Designing a minibinder against a bacterial sugar fermentation stimulation protein homolog

This site on the bacterial sugar fermentation stimulation protein homolog is chemically mixed. It consists largely of loops, where lysines and arginines lie among threonines, histidines and a few hydrophobic side chains. A helical binder, here 88 residues long, has to cover the nonpolar surface while compensating polar groups for the water they lose.

Target sequence: MKLPAPLIEGRLVRRYKRFLADVELADGSLVTAHTPNTGSMLQCAVPGHRVLISRSDNPKRKLAYTLELIEVAGFWVDTHTHRTNRVAEEALRGGAVLEFTGWQVTPEHTYGDSRIDFLLQQNDRQALVEVKNVTLLCDGQCACFPDAVTTRGQKHLRTLMDARRAGMRAAILFVVQRGEATAFRPADTIDPEYGRLLRQAVSEGVEALAYRTRISPTQTFIDRRLPVWLD

Starting binder sequence: GLEGMSLAALKRRLAMLRRRLGKTQTLLAEMQADFKAFKEFYMSSPSAKDPEIRRQKKQFQDNIQDAKNDIAQLKSFIADTIAAIRAH

This is the structural model for those sequences.
């Protein structure tokens, strides 16, 4: 997936009101950028870090600048949570997610009272795939999810278990946006119920998959599988 | 289940649930203030029609509703834990 071009380098001064970021440019000028993320951005929105921003020439935009990437520990992190689903879709269609190579992909599928990120089909077989964006590291280079208690995330795990009981494949796909990550685990100290439900889902045949993104100033894509540690 | 928990374990659970409730209530208040600022900043401008702004508006709405649902669940768990302590 290609990123906007050209990108402009700056330093993060602060992120505030969740949707705003003040950025200092190389010439010392201060600009305000839109931040397309409503989450906490734990570990990522740290003052002084290098950032890359885009500029729009659209005169109808109230803010001309958008925060695109933040550098954390020498790695670029994508600030756009909805780009995660597009990166996952590209990987699923392109065979980078090895467990589903050759499956047909349909985004935004309704199953029961839930909307699941993807329905996958191969001949008469079906699978549900739910995507989670992962930007948190818990221990060293071990990525973890969630970064807060998530009742919606818990509901998605129950929906995937329902799909398994109905004879479908079901997977949760953790897209790890941290280039230094070498493994994934549930964030048991943050949401113990999520950790319990994830282990239950795996015991019922839900596939827990973790894949890492390669993020550069020009593009972002899934580059490798990570081990998932449940113990 | 609360059945079979010691009185000490029930009291520790209650303290933990009250701390989580307080943190979640603070988070909700912050998100509501930020969403108010977001609406004031964008909704009277041409940016209101930008697909990215519309998507983020919905994310704010969904996250606020999630926090409300989490608070309701925590209050229910607190009530159950208090009842279990009283029955002990």
């Amino acid at each position: 997936m290609k990123l906007p071009a050209p990108l402009i380098e700056g330093r993060l001064v602060r992120r505030y009101k969740r949707f705003l970021a003040d950025v200092e440019l190389a010439d010392g000028s201060l600009v305000t950028a839109h931040t397309p993320n409503t989450g906490s951005m734990l570990q990522c929105a740290v003052p002084g870090h290098r950032v890359l921003i885009s500029r729009s020439d659209n005169p109808k935009r109230k803010l001309a600048y958008t925060l695109e990437l933040i550098e954390v520990a020498g790695f670029w992190v994508d600030t756009h949570t909805h780009r995660t689903n597009r990166v996952a879709e590209e990987a699923l269609r392109g065979g980078a997610v090895l467990e589903f190579t050759g499956w047909q992909v349909t985004p935004e599928h309704t199953y029961g009272d839930s909307r699941i990120d993807f329905l996958l089909q191969q001949n008469d077989r079906q699978a549900l795939v739910e995507v989670k964006n992962v930007t948190l590291l818990c221990d060293g280079q071990c990525a973890c999810f969630p970064d807060a208690v998530t009742t919606r995330g818990q509901k998605h795990l129950r929906t995937l278990m329902d799909a398994r009981r109905a004879g479908m494949r079901a997977a949760i796909l953790f897209v790890v946006q941290r280039g230094e990550a070498t493994a994934f685990r549930p964030a048991d100290t943050i949401d113990p119920e999520y950790g319990r439900l994830l282990r239950q889902a795996v015991s019922e045949g839900v596939e827990a998959l973790a894949y890492r993104t390669r993020i550069s100033p020009t593009q972002t894509f899934i580059d490798r599988r990570l081990p998932v540690w449940l113990d | 289940g609360l059945e079979g928990m010691s009185l000490a374990a029930l009291k520790r659970r209650l303290a933990m649930l009250r701390r989580r409730l307080g943190k979640t209530q603070t988070l909700l208040a912050e998100m509501q203030a930020d969403f108010k600022a977001f609406k004031e900043f964008y909704m009277s401008s041409p940016s209101a029609k930008d697909p990215e702004i519309r998507r983020q508006k919905k994310q704010f709405q969904d996250n606020i509703q999630d926090a409300k649902n989490d608070i309701a669940q925590l209050k229910s768990f607190i009530a159950d834990t208090i009842a279990a302590i009283r029955a002990h």

All structures and outcomes here are computed predictions, with no experiment behind them. Each design is compared with the parent sequence, meaning the best one so far, and its mutations are carried forward only if it ranks better.

1. Leu27 to Trp in the binder's first helix, together with Gln56 to Ile in its second, reduces predicted binding. Trp27 rests against target Arg18, which the leucine only grazes. Gln56 hydrogen-bonds to the target's His34 and Thr35 backbone, whereas isoleucine offers only nonpolar contact with target His34 and Pro36. Binder Tyr42 also loses its hold on that histidine. The missing hydrogen bonds are a plausible cause, although the two mutations cannot be separated here.

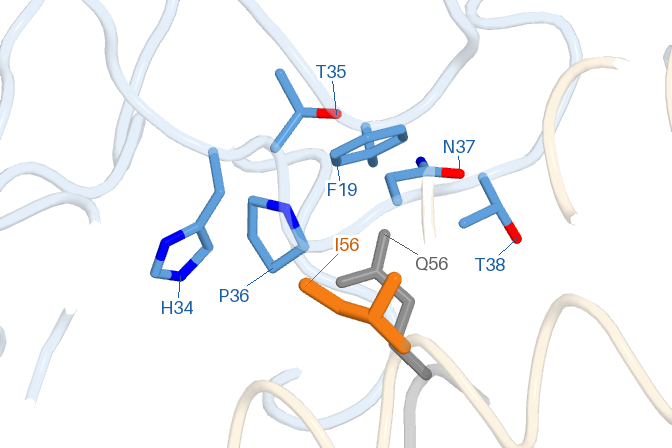
Gln56 to Ile, with the old side chain in gray, the new one in orange and target residues including His34, Thr35 and Pro36 in blue. The close-ups each come from a single predicted structure, whose polar contacts are dashed; some don't hold up in repeat predictions, and the text doesn't count them.

2. Ser45 to Thr, in the loop between the binder's helices, leaves predicted binding unchanged. Both residues sit at the fringe of target Lys62, so the extra methyl group seems to have little to act on.

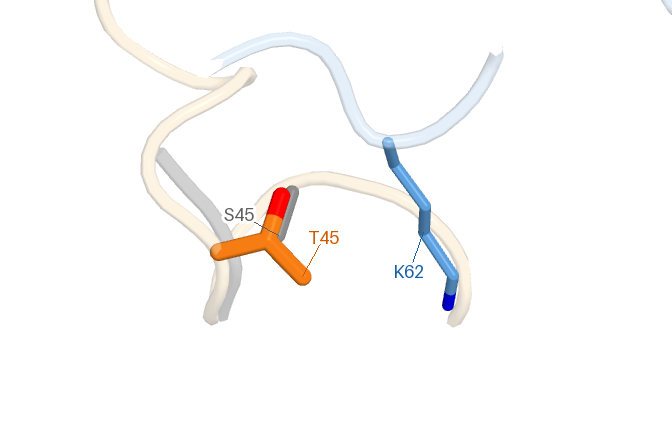
Ser45 to Thr beside target Lys62.

3. With Arg20 to Tyr in the first helix, the design ranks about the same. Arginine hardly reaches target Pro192, while tyrosine lies against the target's Val149, Ile190 and Pro192 and hydrogen-bonds to its Thr189 backbone. The contacts do not explain why this fuller fit brings no gain.

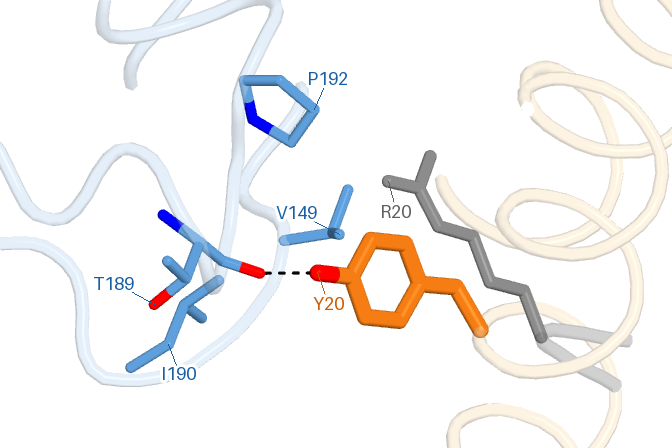
Arg20 to Tyr with target Val149, Thr189, Ile190 and Pro192.

4. Asp70 to Ser, in the second helix, greatly increases predicted affinity. Aspartate hydrogen-bonds to target Thr151. Serine instead bonds to the backbone of target Val149 and Thr151 and nestles against the valine. Elsewhere, binder Met16, Arg20 and Asp62 gain contacts with target Pro192, Val149 and Arg152, respectively. A small neutral hydroxyl probably suits this stretch of backbone better than a carboxylate, which is costly to strip of water. This design becomes the parent sequence.

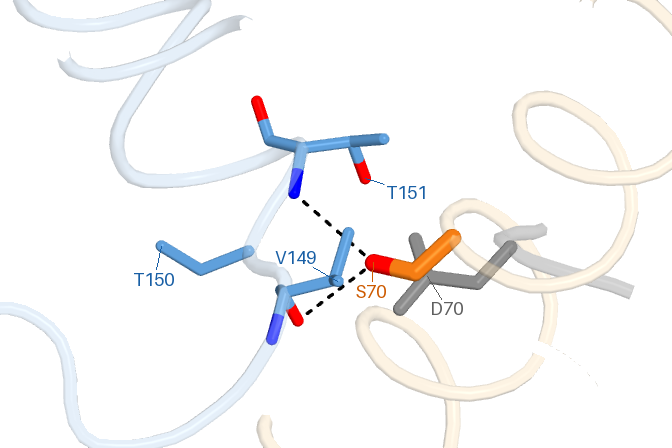
Asp70 to Ser with target Val149, Thr150 and Thr151.

5. Phe41 to Gly in the first helix, paired with Gln56 to Val, ranks far worse. Glycine keeps the backbone hydrogen bond to target Lys62 but loses the ring's contacts with target Phe19, Lys62 and Leu63. Valine cannot reproduce the glutamine's hydrogen bonds, and binder Tyr42 again lets go of target His34. New bonds from binder Gln59 to the target backbone evidently do not compensate. Either mutation, or both, could be responsible.

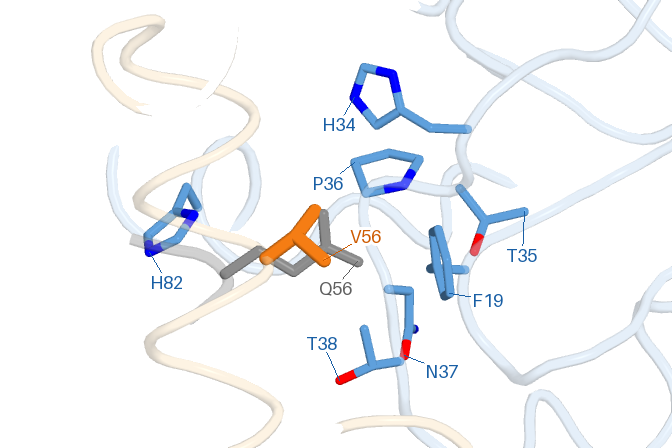
Gln56 to Val with target Phe19, His34 through Thr38, and His82.

6. Gln56 to Thr on its own makes no appreciable difference to predicted binding. Threonine gives up the contacts with target Thr35, Pro36 and Thr38 but still hydrogen-bonds to target His34, as does binder Tyr42. Threonine and valine are similar in shape, which suggests that a polar group facing the histidine is useful. A new salt bridge from binder Asp50 to target Arg61 may also offset the losses. The parent sequence keeps Gln56.

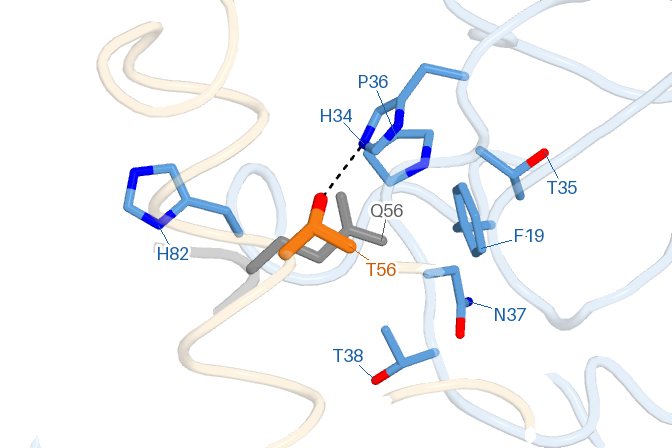
Gln56 to Thr near target His34, Thr35, Pro36 and Thr38.

7. Predicted affinity holds steady when Met31, in the first helix, is changed to Ile. The branched side chain mostly loses methionine's contact with target Arg18, while binder Asp50 gains a salt bridge to target Arg61. Either the lost contact is worth little or the two changes cancel.

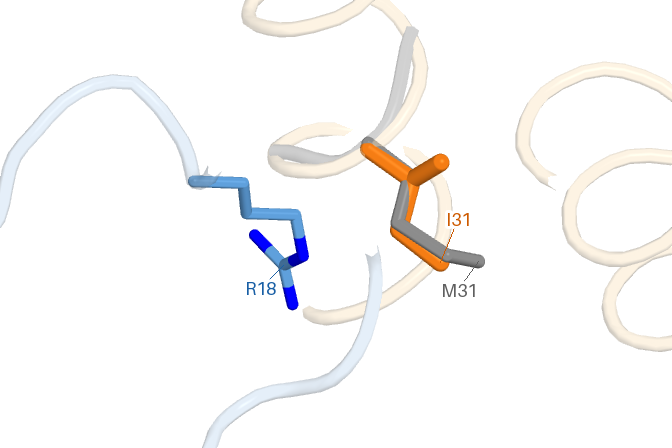
Met31 to Ile beside target Arg18.

8. Phe41 to Ile lowers predicted affinity. Isoleucine still touches target Phe19 and Lys62, but the contact with target Leu63 and the backbone hydrogen bond to the lysine disappear. Binder Ala37 and Phe60 pick up contacts with target Phe19 without restoring the ranking. This single mutation suggests that being hydrophobic is not enough here, and that the reach and flat shape of the ring matter.

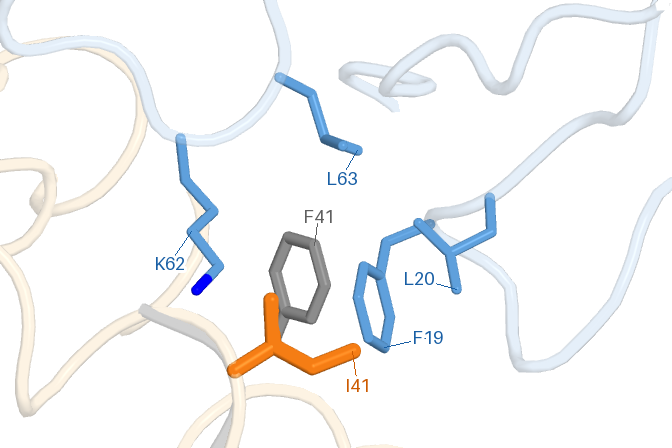
Phe41 to Ile with target Phe19, Leu20, Lys62 and Leu63.

9. Arg20 to Leu and Met31 to Leu together improve predicted binding. In the parent sequence, Arg20 lies against target Val149 and Ile190, whereas Leu20 covers target Val149 and Pro192. Leu31 keeps methionine's contact with target Arg18, and binder Gln56 adds a hydrogen bond to the backbone of target Asn37. Replacing a charged group on a nonpolar patch is a reasonable explanation, but neither mutation is tested alone. Both join Ser70 in the new parent sequence.

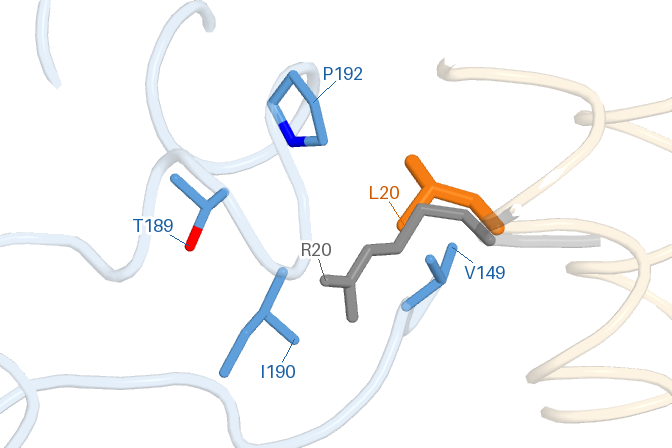
Arg20 to Leu with target Val149, Thr189, Ile190 and Pro192.

10. Leu20 to Tyr with Asp34 to Trp, both in the first helix, sharply decreases predicted affinity. Tyrosine reaches target Thr189 and Ile190 but leaves target Val149. Tryptophan stays against target Lys17 but forfeits aspartate's salt bridge to target Arg18, and the bridge from binder Asp66 to target Arg152 goes too. Since Tyr20 is tolerated in design 3, suspicion falls on losing the acid beside two basic residues. Here, however, tyrosine replaces leucine rather than arginine, so it may share the cost.

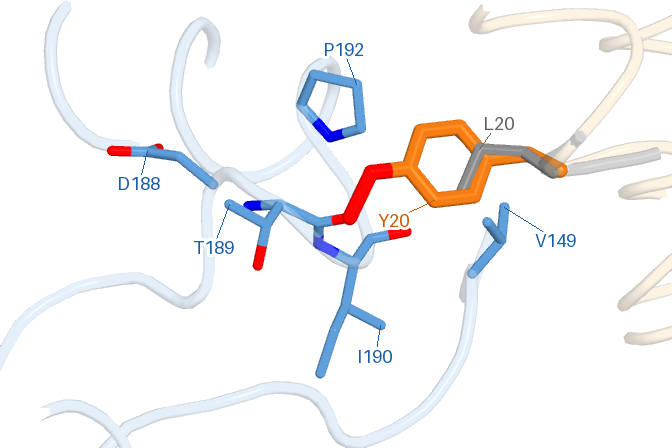
Leu20 to Tyr with target Val149, Asp188, Thr189, Ile190 and Pro192.

11. Gln56 to Thr, now in the parent sequence carrying both leucines, ranks about level. The hydrogen bond to target His34 survives, while those to the backbone of target Thr35 and Asn37 are lost. Binder Asp50 and Glu52 form new ones to target Asn58 and His80, respectively, which may help balance the exchange.

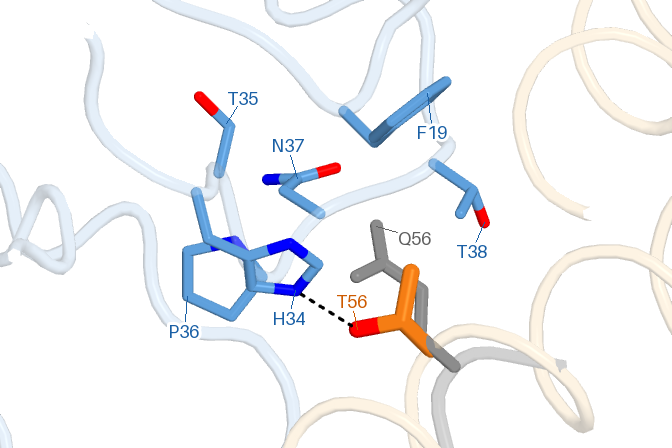
Gln56 to Thr with target Phe19 and His34 through Thr38.

12. Combining Gln56 to Thr with Gln59 to Met, a turn further along the second helix, leaves predicted binding essentially unchanged. Threonine behaves as before. Methionine keeps contact with target Thr38 and trades glutamine's hydrogen bond to target Thr81 for contact with target Pro36 and His82, apparently an even swap.

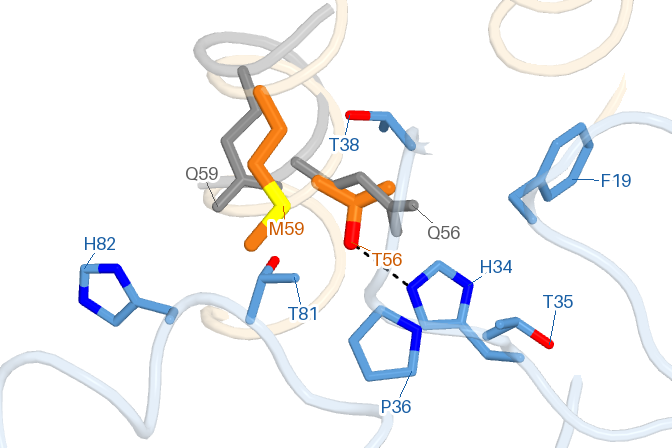
Gln56 to Thr and Gln59 to Met near target His34, Pro36, Thr38, Thr81 and His82.

13. Ser47 to Asp, in the binder's loop, has no clear effect on predicted affinity. Aspartate preserves the hydrogen bond to the backbone of target Lys62 and touches target Arg61, though without forming a salt bridge. Meanwhile, binder Tyr42 loses contact with that lysine. Simply placing an acid near basic residues does not appear to be enough.

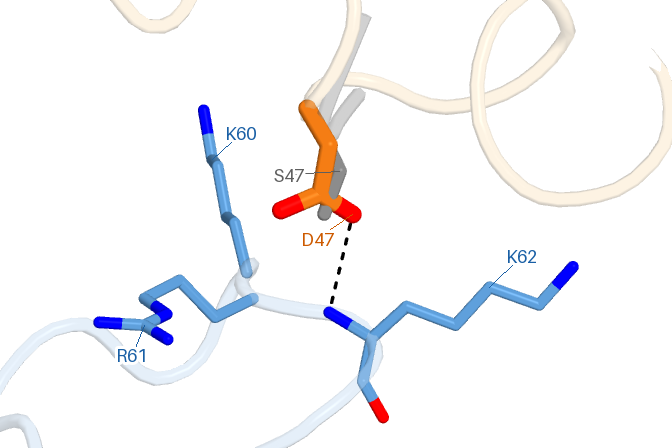
Ser47 to Asp with target Lys60, Arg61 and Lys62.

14. Ser47 to Asp plus Asn63 to Asp, in the second helix, ranks alongside the parent sequence. Asp47 repeats its previous contacts. Asp63 keeps the hydrogen bond to target Thr38 and turns the one to target Arg152 into a salt bridge. That arginine already pairs with binder Asp66, which may be why another acid adds little.

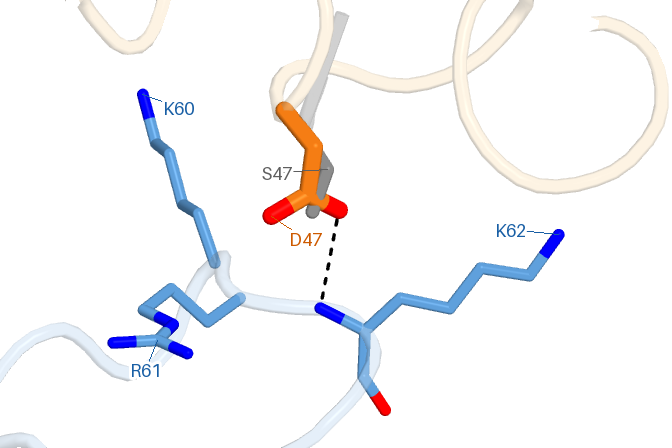
Ser47 to Asp, one of this design's two mutations, beside target Lys60, Arg61 and Lys62.

15. After Leu31 to Gln, predicted binding is much the same. Glutamine only skims target Arg18, where leucine makes fuller contact. Together with design 7, this suggests that position 31 is permissive and that Leu20 is the likelier source of the gain in design 9.

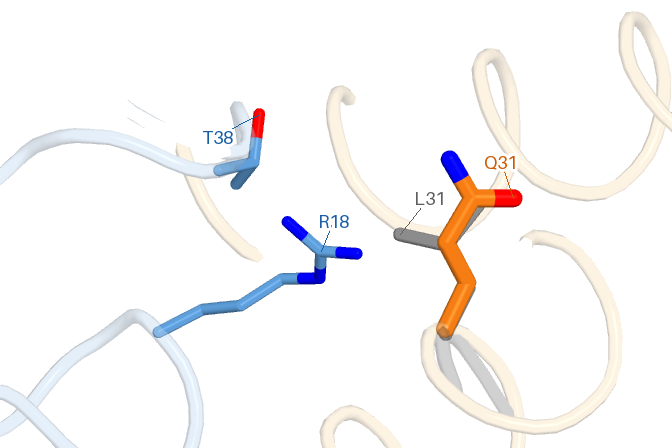
Leu31 to Gln with target Arg18 and Thr38.

The best overall is design 9, which carries Arg20 to Leu, Met31 to Leu and Asp70 to Ser. It ranks far better than the start, and its interface is predicted with confidence.

Final binder sequence: GLEGMSLAALKRRLAMLRRLLGKTQTLLAELQADFKAFKEFYMSSPSAKDPEIRRQKKQFQDNIQDAKNSIAQLKSFIADTIAAIRAH

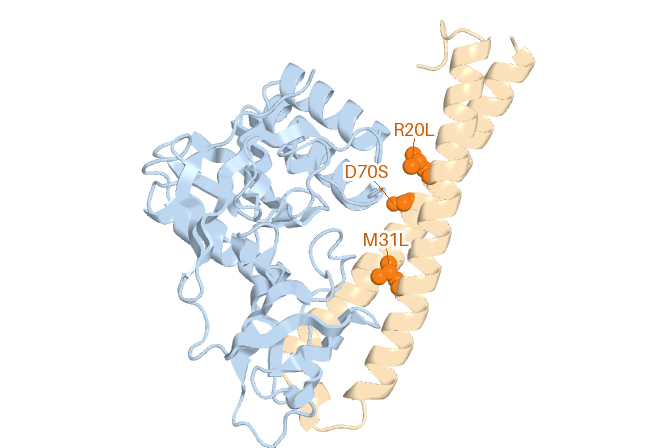
The final complex, with the target in pale blue, the binder in pale orange and the side chains that differ from the start as orange spheres.

The predictions favor a binder with a small hydroxyl side chain at position 70, bonded to the backbone of target Val149 and Thr151, and a phenylalanine at position 41, set against target Phe19, Lys62 and Leu63. Single mutations support both choices. With less certainty, they favor leucine at binder position 20 over target Val149 and Pro192, an acid at position 34 facing target Arg18, and glutamine or threonine at position 56, joining binder Tyr42 in hydrogen-bonding to target His34.

Binder positions 31, 45, 47, 59 and 63 tolerate the substitutions tried, and extra contacts there do not by themselves raise predicted affinity. The predictions argue against aspartate at binder position 70 and against losing the ring at 41. Judging from paired mutations, a purely aliphatic side chain at 56 and a bulky neutral one at 34 are also best avoided.